# Shaping a minibinder against a bacterial host attachment protein

The target is a bacterial host attachment protein, or possibly one domain of it.

Target sequence: MSSKVGLWIDHRQAFIVYLSRDDVTTKTIPSNMEKHVRASGGSRSSTIYGPQDIVAEDRIYRKYKHHLDQYYEEVARALRGVNLILIMGPGEAKGELKKHLMKPGHAPKAAIMIETTDKMTEPQIIAKVKQHYSD

Starting minibinder: MSVEEIRKMYARSIVSLVAQFARAALELPPKQLPKLLENFIQSLKDIIKDMAKAVEEQEKKEAAQQ

Predicted structure:
Amino acid sequence: MSSKVGLWIDHRQAFIVYLSRDDVTTKTIPSNMEKHVRASGGSRSSTIYGPQDIVAEDRIYRKYKHHLDQYYEEVARALRGVNLILIMGPGEAKGELKKHLMKPGHAPKAAIMIETTDKMTEPQIIAKVKQHYSD
Amino acid sequence: MSVEEIRKMYARSIVSLVAQFARAALELPPKQLPKLLENFIQSLKDIIKDMAKAVEEQEKKEAAQQ
Repeated sequence: MSSKVGLWIDHRQAFIVYLSRDDVTTKTIPSNMEKHVRASGGSRSSTIYGPQDIVAEDRIYRKYKHHLDQYYEEVARALRGVNLILIMGPGEAKGELKKHLMKPGHAPKAAIMIETTDKMTEPQIIAKVKQHYSD
Repeated sequence: MSVEEIRKMYARSIVSLVAQFARAALELPPKQLPKLLENFIQSLKDIIKDMAKAVEEQEKKEAAQQ
């Protein structure tokens, strides 16, 4: 069982790198946000003028947040049992995932470190995770 | 949830954070310990801010119900 993990995450996907004594394995978890969060049908105004417009936007926002929560829960399940987690990424997803993992009443067992990074290729992510835990 | 229950929940979160830090300090190479400390401090700040907010909101609810 791997005790050291690193991942690169944004709102589109998470690329997870598991380090064990002799092996490196990886897993990709797509968010599927584009497939699940569609604007409601019909004419969609770029202008918001009344209560019905505010309600429609609020519903869209709640669906978006619900899909993000599902995505972070799937990532959290992939991180169960690890002791050390490095979360990398360019935007808000890394902090949002950390908050999800650290929710009060959920006994988080891993130490979590965050580092802001730009988009990297999969080999670059693997190398970064190895470097973080080496030496 | 009562104010007391909220405070106890966050107190347990702080204890867990310290245990995570101690374990990580044993397993990480020395070069990463400054970064580990920075993340620990930020996480503790975040927990305490969330606790203060949650307690204040619950206290307001309880006062309004009297």

Every structure and every effect on binding described here is a computational prediction, not a measurement.

## Along the binder's two helices

Trial 1 makes three swaps in the binder, E27F, L36Y and S43D, and the modelled interface deteriorates sharply. F27 settles against the target's N83 and L84, Y36 reaches A111 as well as M113, and D43 turns a hydrogen bond with target K98 into a salt bridge. Elsewhere, contacts with target D135 and M113 disappear. No single swap can be blamed, and the starting design remains the running best.

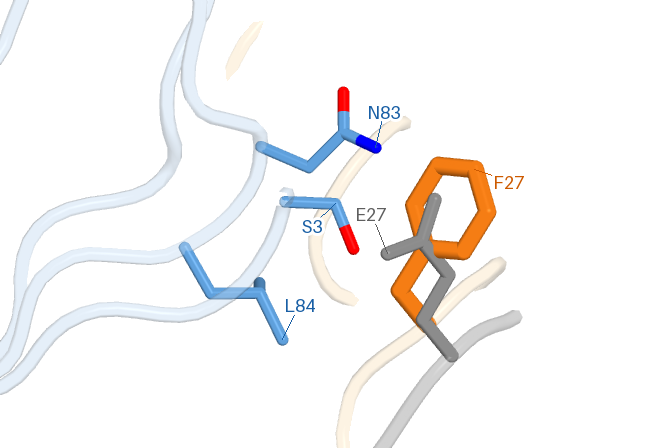
E27F beside target N83 and L84, with the old side chain in gray, the new one in orange and target residues in blue. In every panel, a dashed line is a polar contact in that particular model; a bond that most other predictions lack is treated as absent in the text.

Trial 2 combines R12K, Q20H and N39S, and ranks about the same. Position 12 has no lasting contact with the target either way. H20 keeps glutamine's hydrogen bond to the backbone of target P108 and adds K109, while S39 bonds to the target backbone at I112 instead of I114. These look like even trades, and none is carried forward.

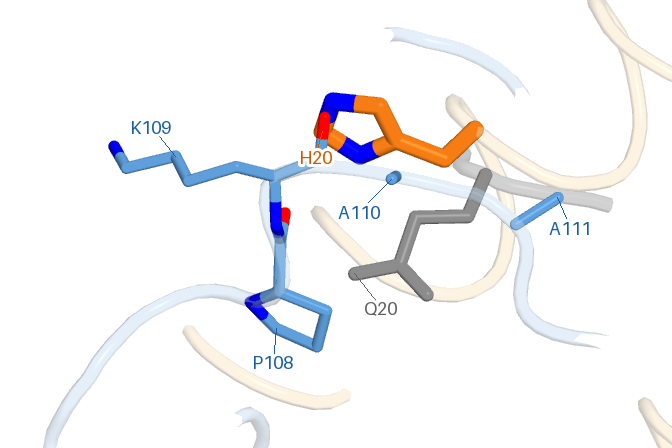
Q20H alongside target P108, K109, A110 and A111.

## Around the turn between the helices

Trial 3, Q32K alone, brings a predicted loss. Lysine still lies against target H132 but lacks glutamine's hydrogen bond to its backbone. The binder's nearby K35 also loses its salt bridge with target E115, so the cost may extend beyond the swapped residue.

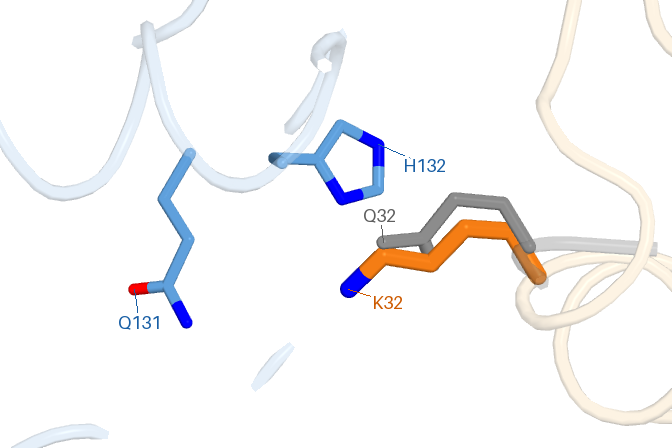
Q32K near target Q131 and H132.

With E27K, trial 4 ranks worse. The original glutamate only grazes the target's K4, N83 and L84. Lysine rests on L84, but the binder's R23 loses contact with N83. That loss, or a new positive charge near K4, may outweigh the added packing.

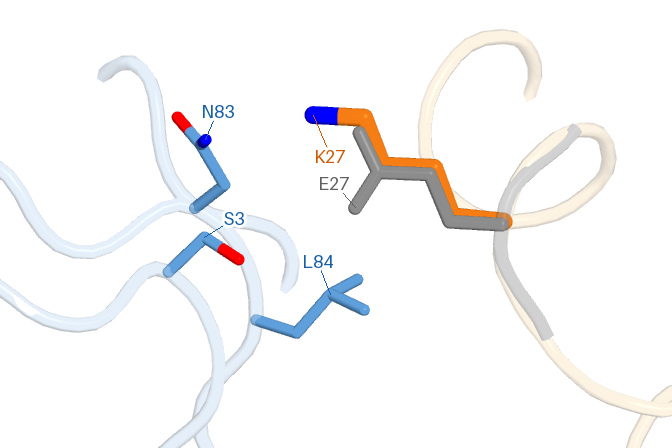
E27K with target S3, N83 and L84.

Trial 5 tries K35Q and is expected to give a weaker binder. Neutral glutamine cannot keep the salt bridge to target E115 and merely brushes the surface, while binder K31 loses packing against target D135. The charge pair probably helps hold the second helix in this design.

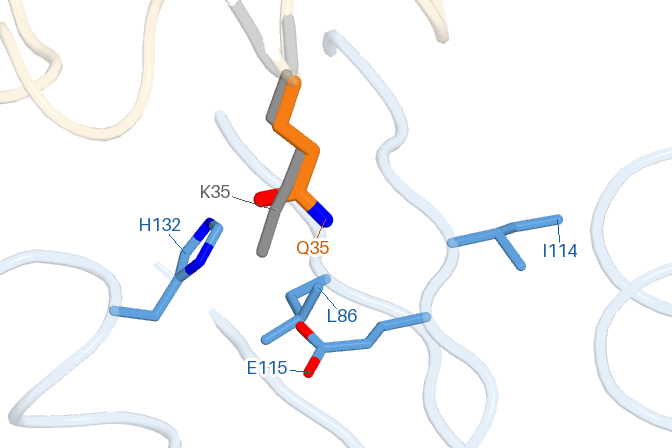
K35Q facing target L86, I114, E115 and H132.

## The target loop around P108

Trial 6 brings together M9Y, Q20Y and L28M, and the modelled interface deteriorates. Y9 adds a hydrogen bond to the backbone of target G105, but Y20 gives up the one to P108. M28 leaves target L84 for M113 and H132 while staying on Y133, and binder K31 and Q32 both lose packing. The effects of the three swaps cannot be separated.

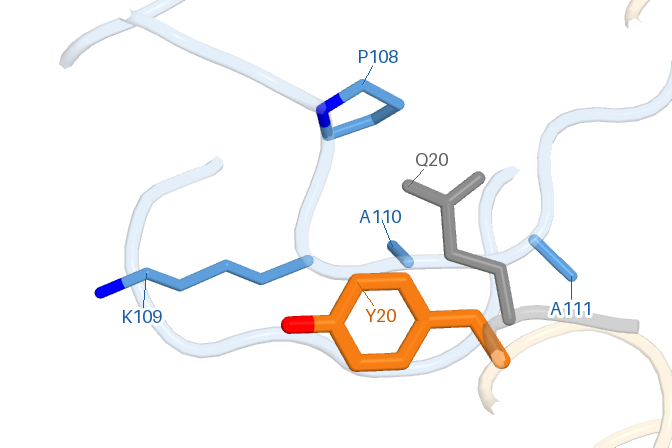
Q20Y against the target stretch from P108 to A111.

Trial 7 introduces Q20V, Q32K and E56R, for a large predicted gain. Valine cannot make glutamine's hydrogen bond, but it fits against target P108, K109 and A110. Along the same helix, binder S13 now bonds to the backbone of target H106, S16 meets A107 and L17 meets P108, although M9 leaves P104. K32 stays against target H132 without the hydrogen bond, and position 56 makes no consistent contact before or after.

A compact residue at position 20 may let the helix settle more closely onto the loop. That is only an inference: Q32K ranks worse alone, but neither Q20V nor E56R is tested by itself. All three swaps carry forward into the new running best.

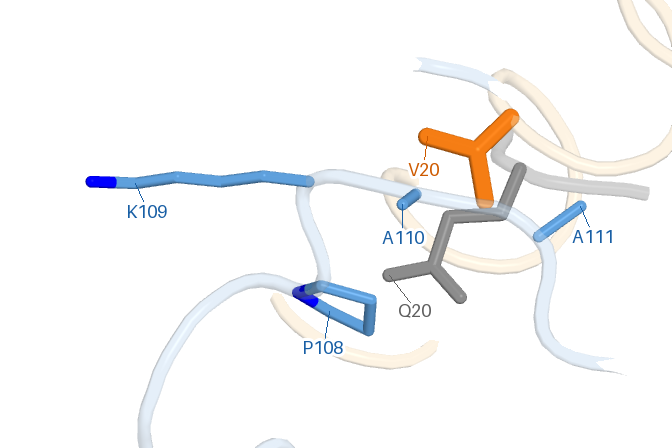
Q20V next to target P108, K109, A110 and A111.

Trial 8 adds S13D, and the modelled interface improves. Where serine bonds to the backbone of target H106, aspartate bonds to the backbone at G105 and A107 and nestles against G105 and P108. Binder M9 also regains target P104. A carboxylate is a good acceptor for a loop's exposed backbone NH groups, which plausibly explains the gain. S13D joins the running best.

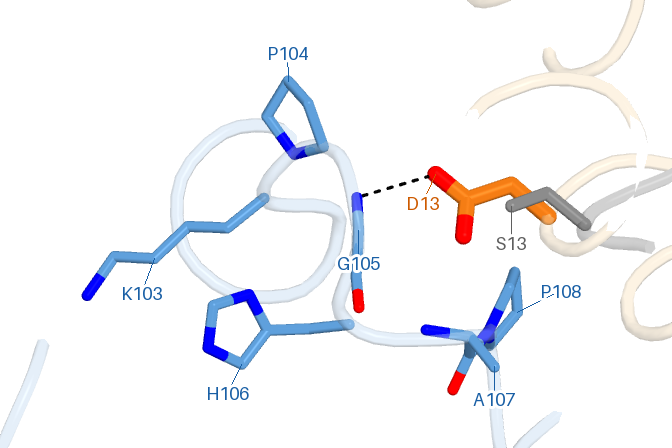
S13D at the target loop from K103 to P108.

## The target's strands and their edges

In trial 9, L28E, K31H and K32Y together rank worse than the updated running best. L28 sits in a hydrophobic patch formed by target L84, M113 and Y133, and glutamate abandons it for a salt bridge with K4. Y32 spreads over that patch, while H31 bonds to the target backbone at H132 instead of D135. The new contacts apparently fail to make up for the leucine and for more distant losses, including binder V20's contact with target P108.

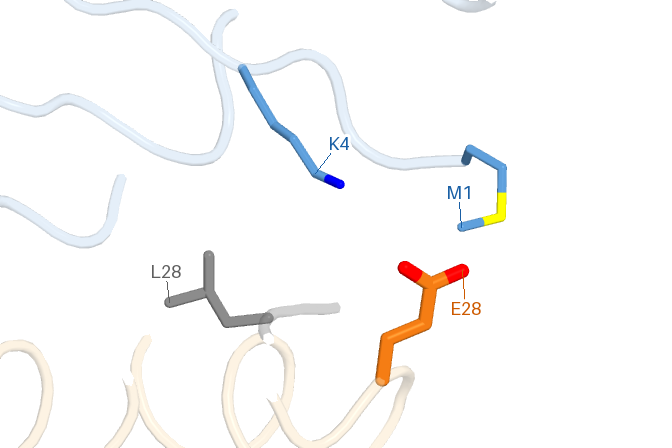
L28E near target M1 and K4, with the old binder laid onto the new pose.

Trial 10 makes the swaps L17I, F21W and K35I, and the prediction is a weaker binder. I17 only skims target P108, where leucine rests firmly, and W21 loses phenylalanine's contact with A111. I35 does not engage the target, though K35 is already only loosely involved in the running best. Binder D13 and V20 also lose some packing, suggesting a poorer fit along the first helix.

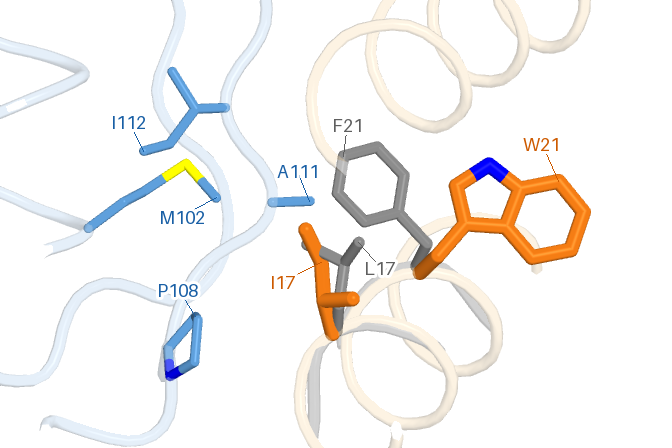
L17I and F21W with target M102, P108, A111 and I112.

R23T, the only swap in trial 11, produces a predicted loss. Arginine lies against target N83 and hydrogen-bonds to it, whereas threonine makes no lasting contact. Nothing else shifts, so the shorter side chain most likely just cannot reach.

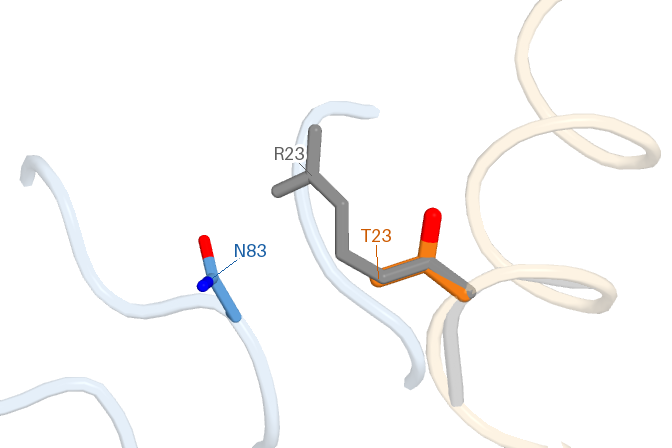
R23T opposite target N83.

Trial 12 tests S43D alone, and the ranking is essentially unchanged. The hydrogen bond to target K98 becomes a salt bridge, and contact with M102 persists. Gains elsewhere seem to be offset as binder L28 and L36 come off target M113, and the swap is not kept. This hints that E27F or L36Y drives the loss in trial 1, although the surrounding design differs.

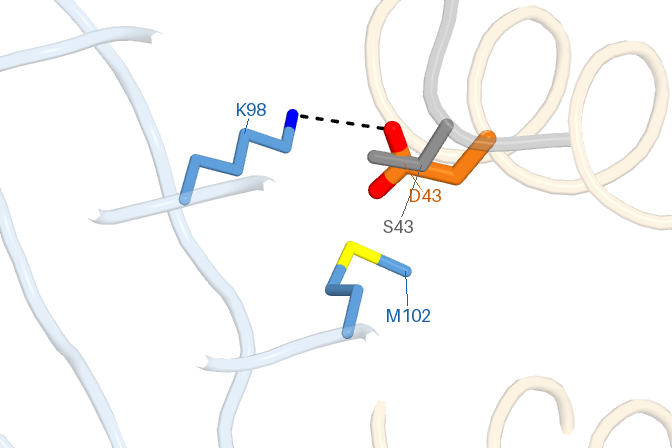
S43D beside target K98 and M102.

Trial 13 isolates F21W, which ranks worse. Here tryptophan extends beyond target A111 to I112 and M113, but binder L36 loses M113 and V20 slips from P108 toward A111. The larger ring appears to win its contacts at its neighbors' expense.

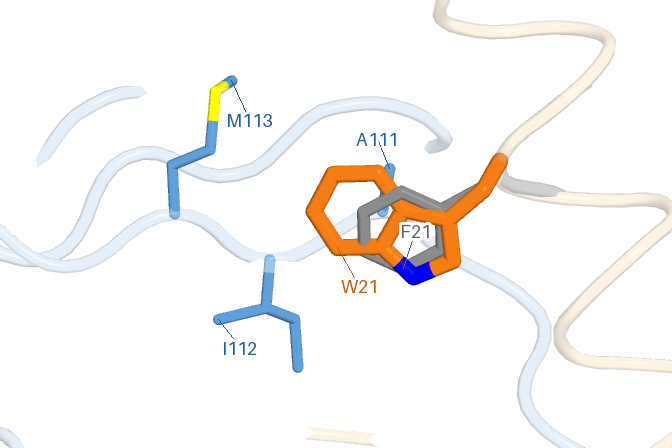
F21W over target A111, I112 and M113.

## Across the loop and the strands

Trial 14 combines M9F, V20I and S43M, and the modelled interface deteriorates greatly. F9 keeps target G105 but loses P104, I20 adds A111 to valine's contacts, and M43 keeps M102 but cannot hydrogen-bond to K98. On the binder's second helix, L36 and I47 lose their packing and N39 loses its bond to the backbone of target I114. That loosening may explain the drop, but it cannot be assigned to one swap.

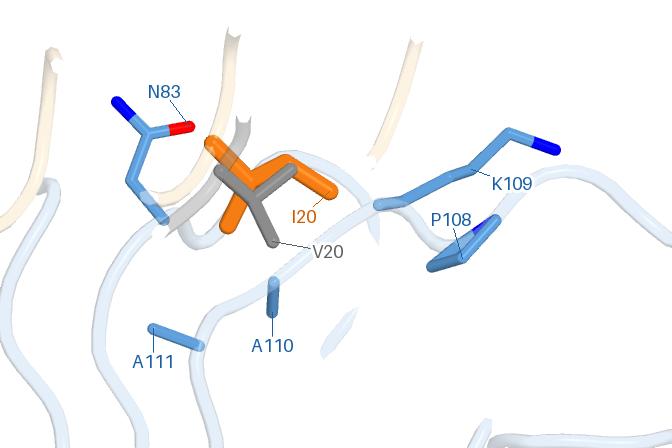
V20I with target N83 and the stretch from P108 to A111.

With L17I, E27K and K31A, trial 15 is expected to give a weaker binder. I17 touches target M102 as well as P108, and K27 again rests on L84. Alanine, however, removes K31's packing and hydrogen bond at target D135, and binder V20 leaves P108. Either loss could matter, as could E27K, which ranks worse alone in trial 4.

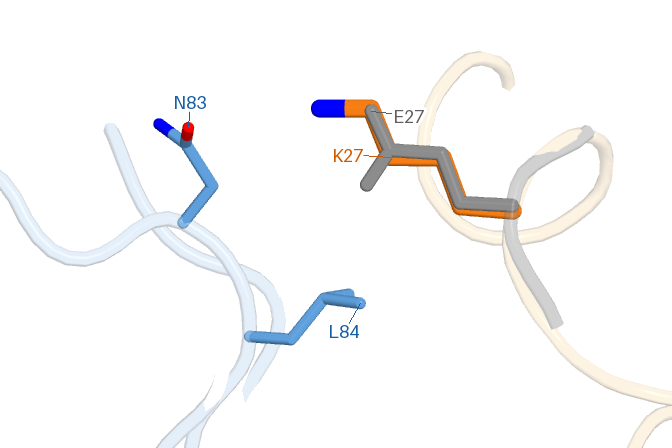
E27K next to target N83 and L84.

Trial 16 tries D13K, L28F and N39I, and ranks far worse. K13 bonds to the target backbone at M102 and K103 instead of G105 and A107, as fits a change from hydrogen-bond acceptor to donor. F28 keeps leucine's partners, while I39 stays on target M113 but loses the bond to I114. The altered polar contacts are plausible causes, though binder Y10, K32 and L36 lose their packing too.

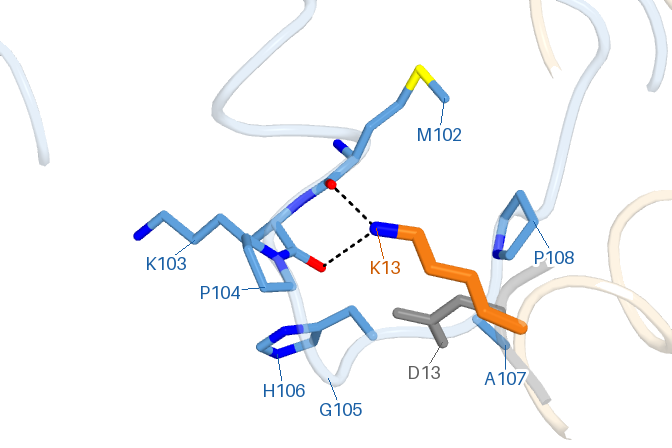
D13K at the target loop from M102 to P108.

## What this target wants from a binder

The best design overall comes from trial 8 and carries S13D, Q20V, Q32K and E56R. It ranks far better than the start, and its interface is predicted with confidence.

Final sequence: MSVEEIRKMYARDIVSLVAVFARAALELPPKKLPKLLENFIQSLKDIIKDMAKAVREQEKKEAAQQ

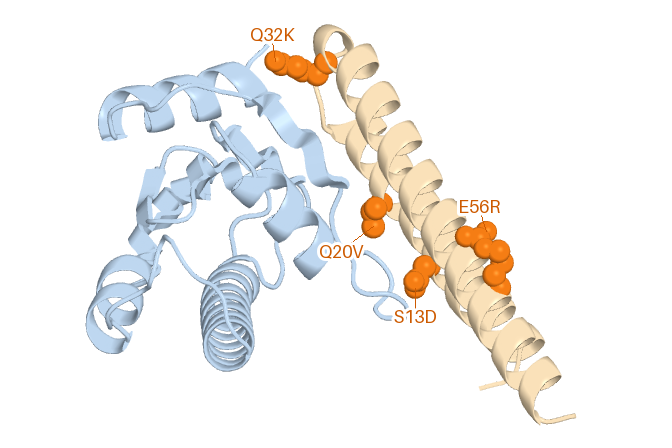
The whole final complex, with the target in pale blue, the binder in pale orange and side chains that differ from the start as orange spheres.

The predictions favor a first helix fitted closely to the target loop from P104 to A110. Aspartate at binder position 13, bonding to the loop's backbone, is the only gain traced to a single swap. Compact valine at 20 belongs to the largest gain, with L17 and F21 packing beside it. Every variant in which V20 loses P108 ranks worse. Position 23 appears to need a long polar side chain, such as arginine, to reach target N83.

Beyond that helix, the favored design has hydrophobic L28 and L36 around target M113, and hydrogen bonds from binder K31, N39 and S43 to target D135, I114 and K98, respectively. Support for these is less direct because it comes mostly from combined swaps, although position 43 tolerates aspartate on its own.

The predictions argue against tryptophan at 21, lysine at 27, threonine at 23 and, in the starting design, removing the charge at 35. K32 is part of the best design but is a predicted loss alone, so it should not be copied as an improvement in itself. A bulkier side chain or a new salt bridge is best judged by what happens to the contacts around it.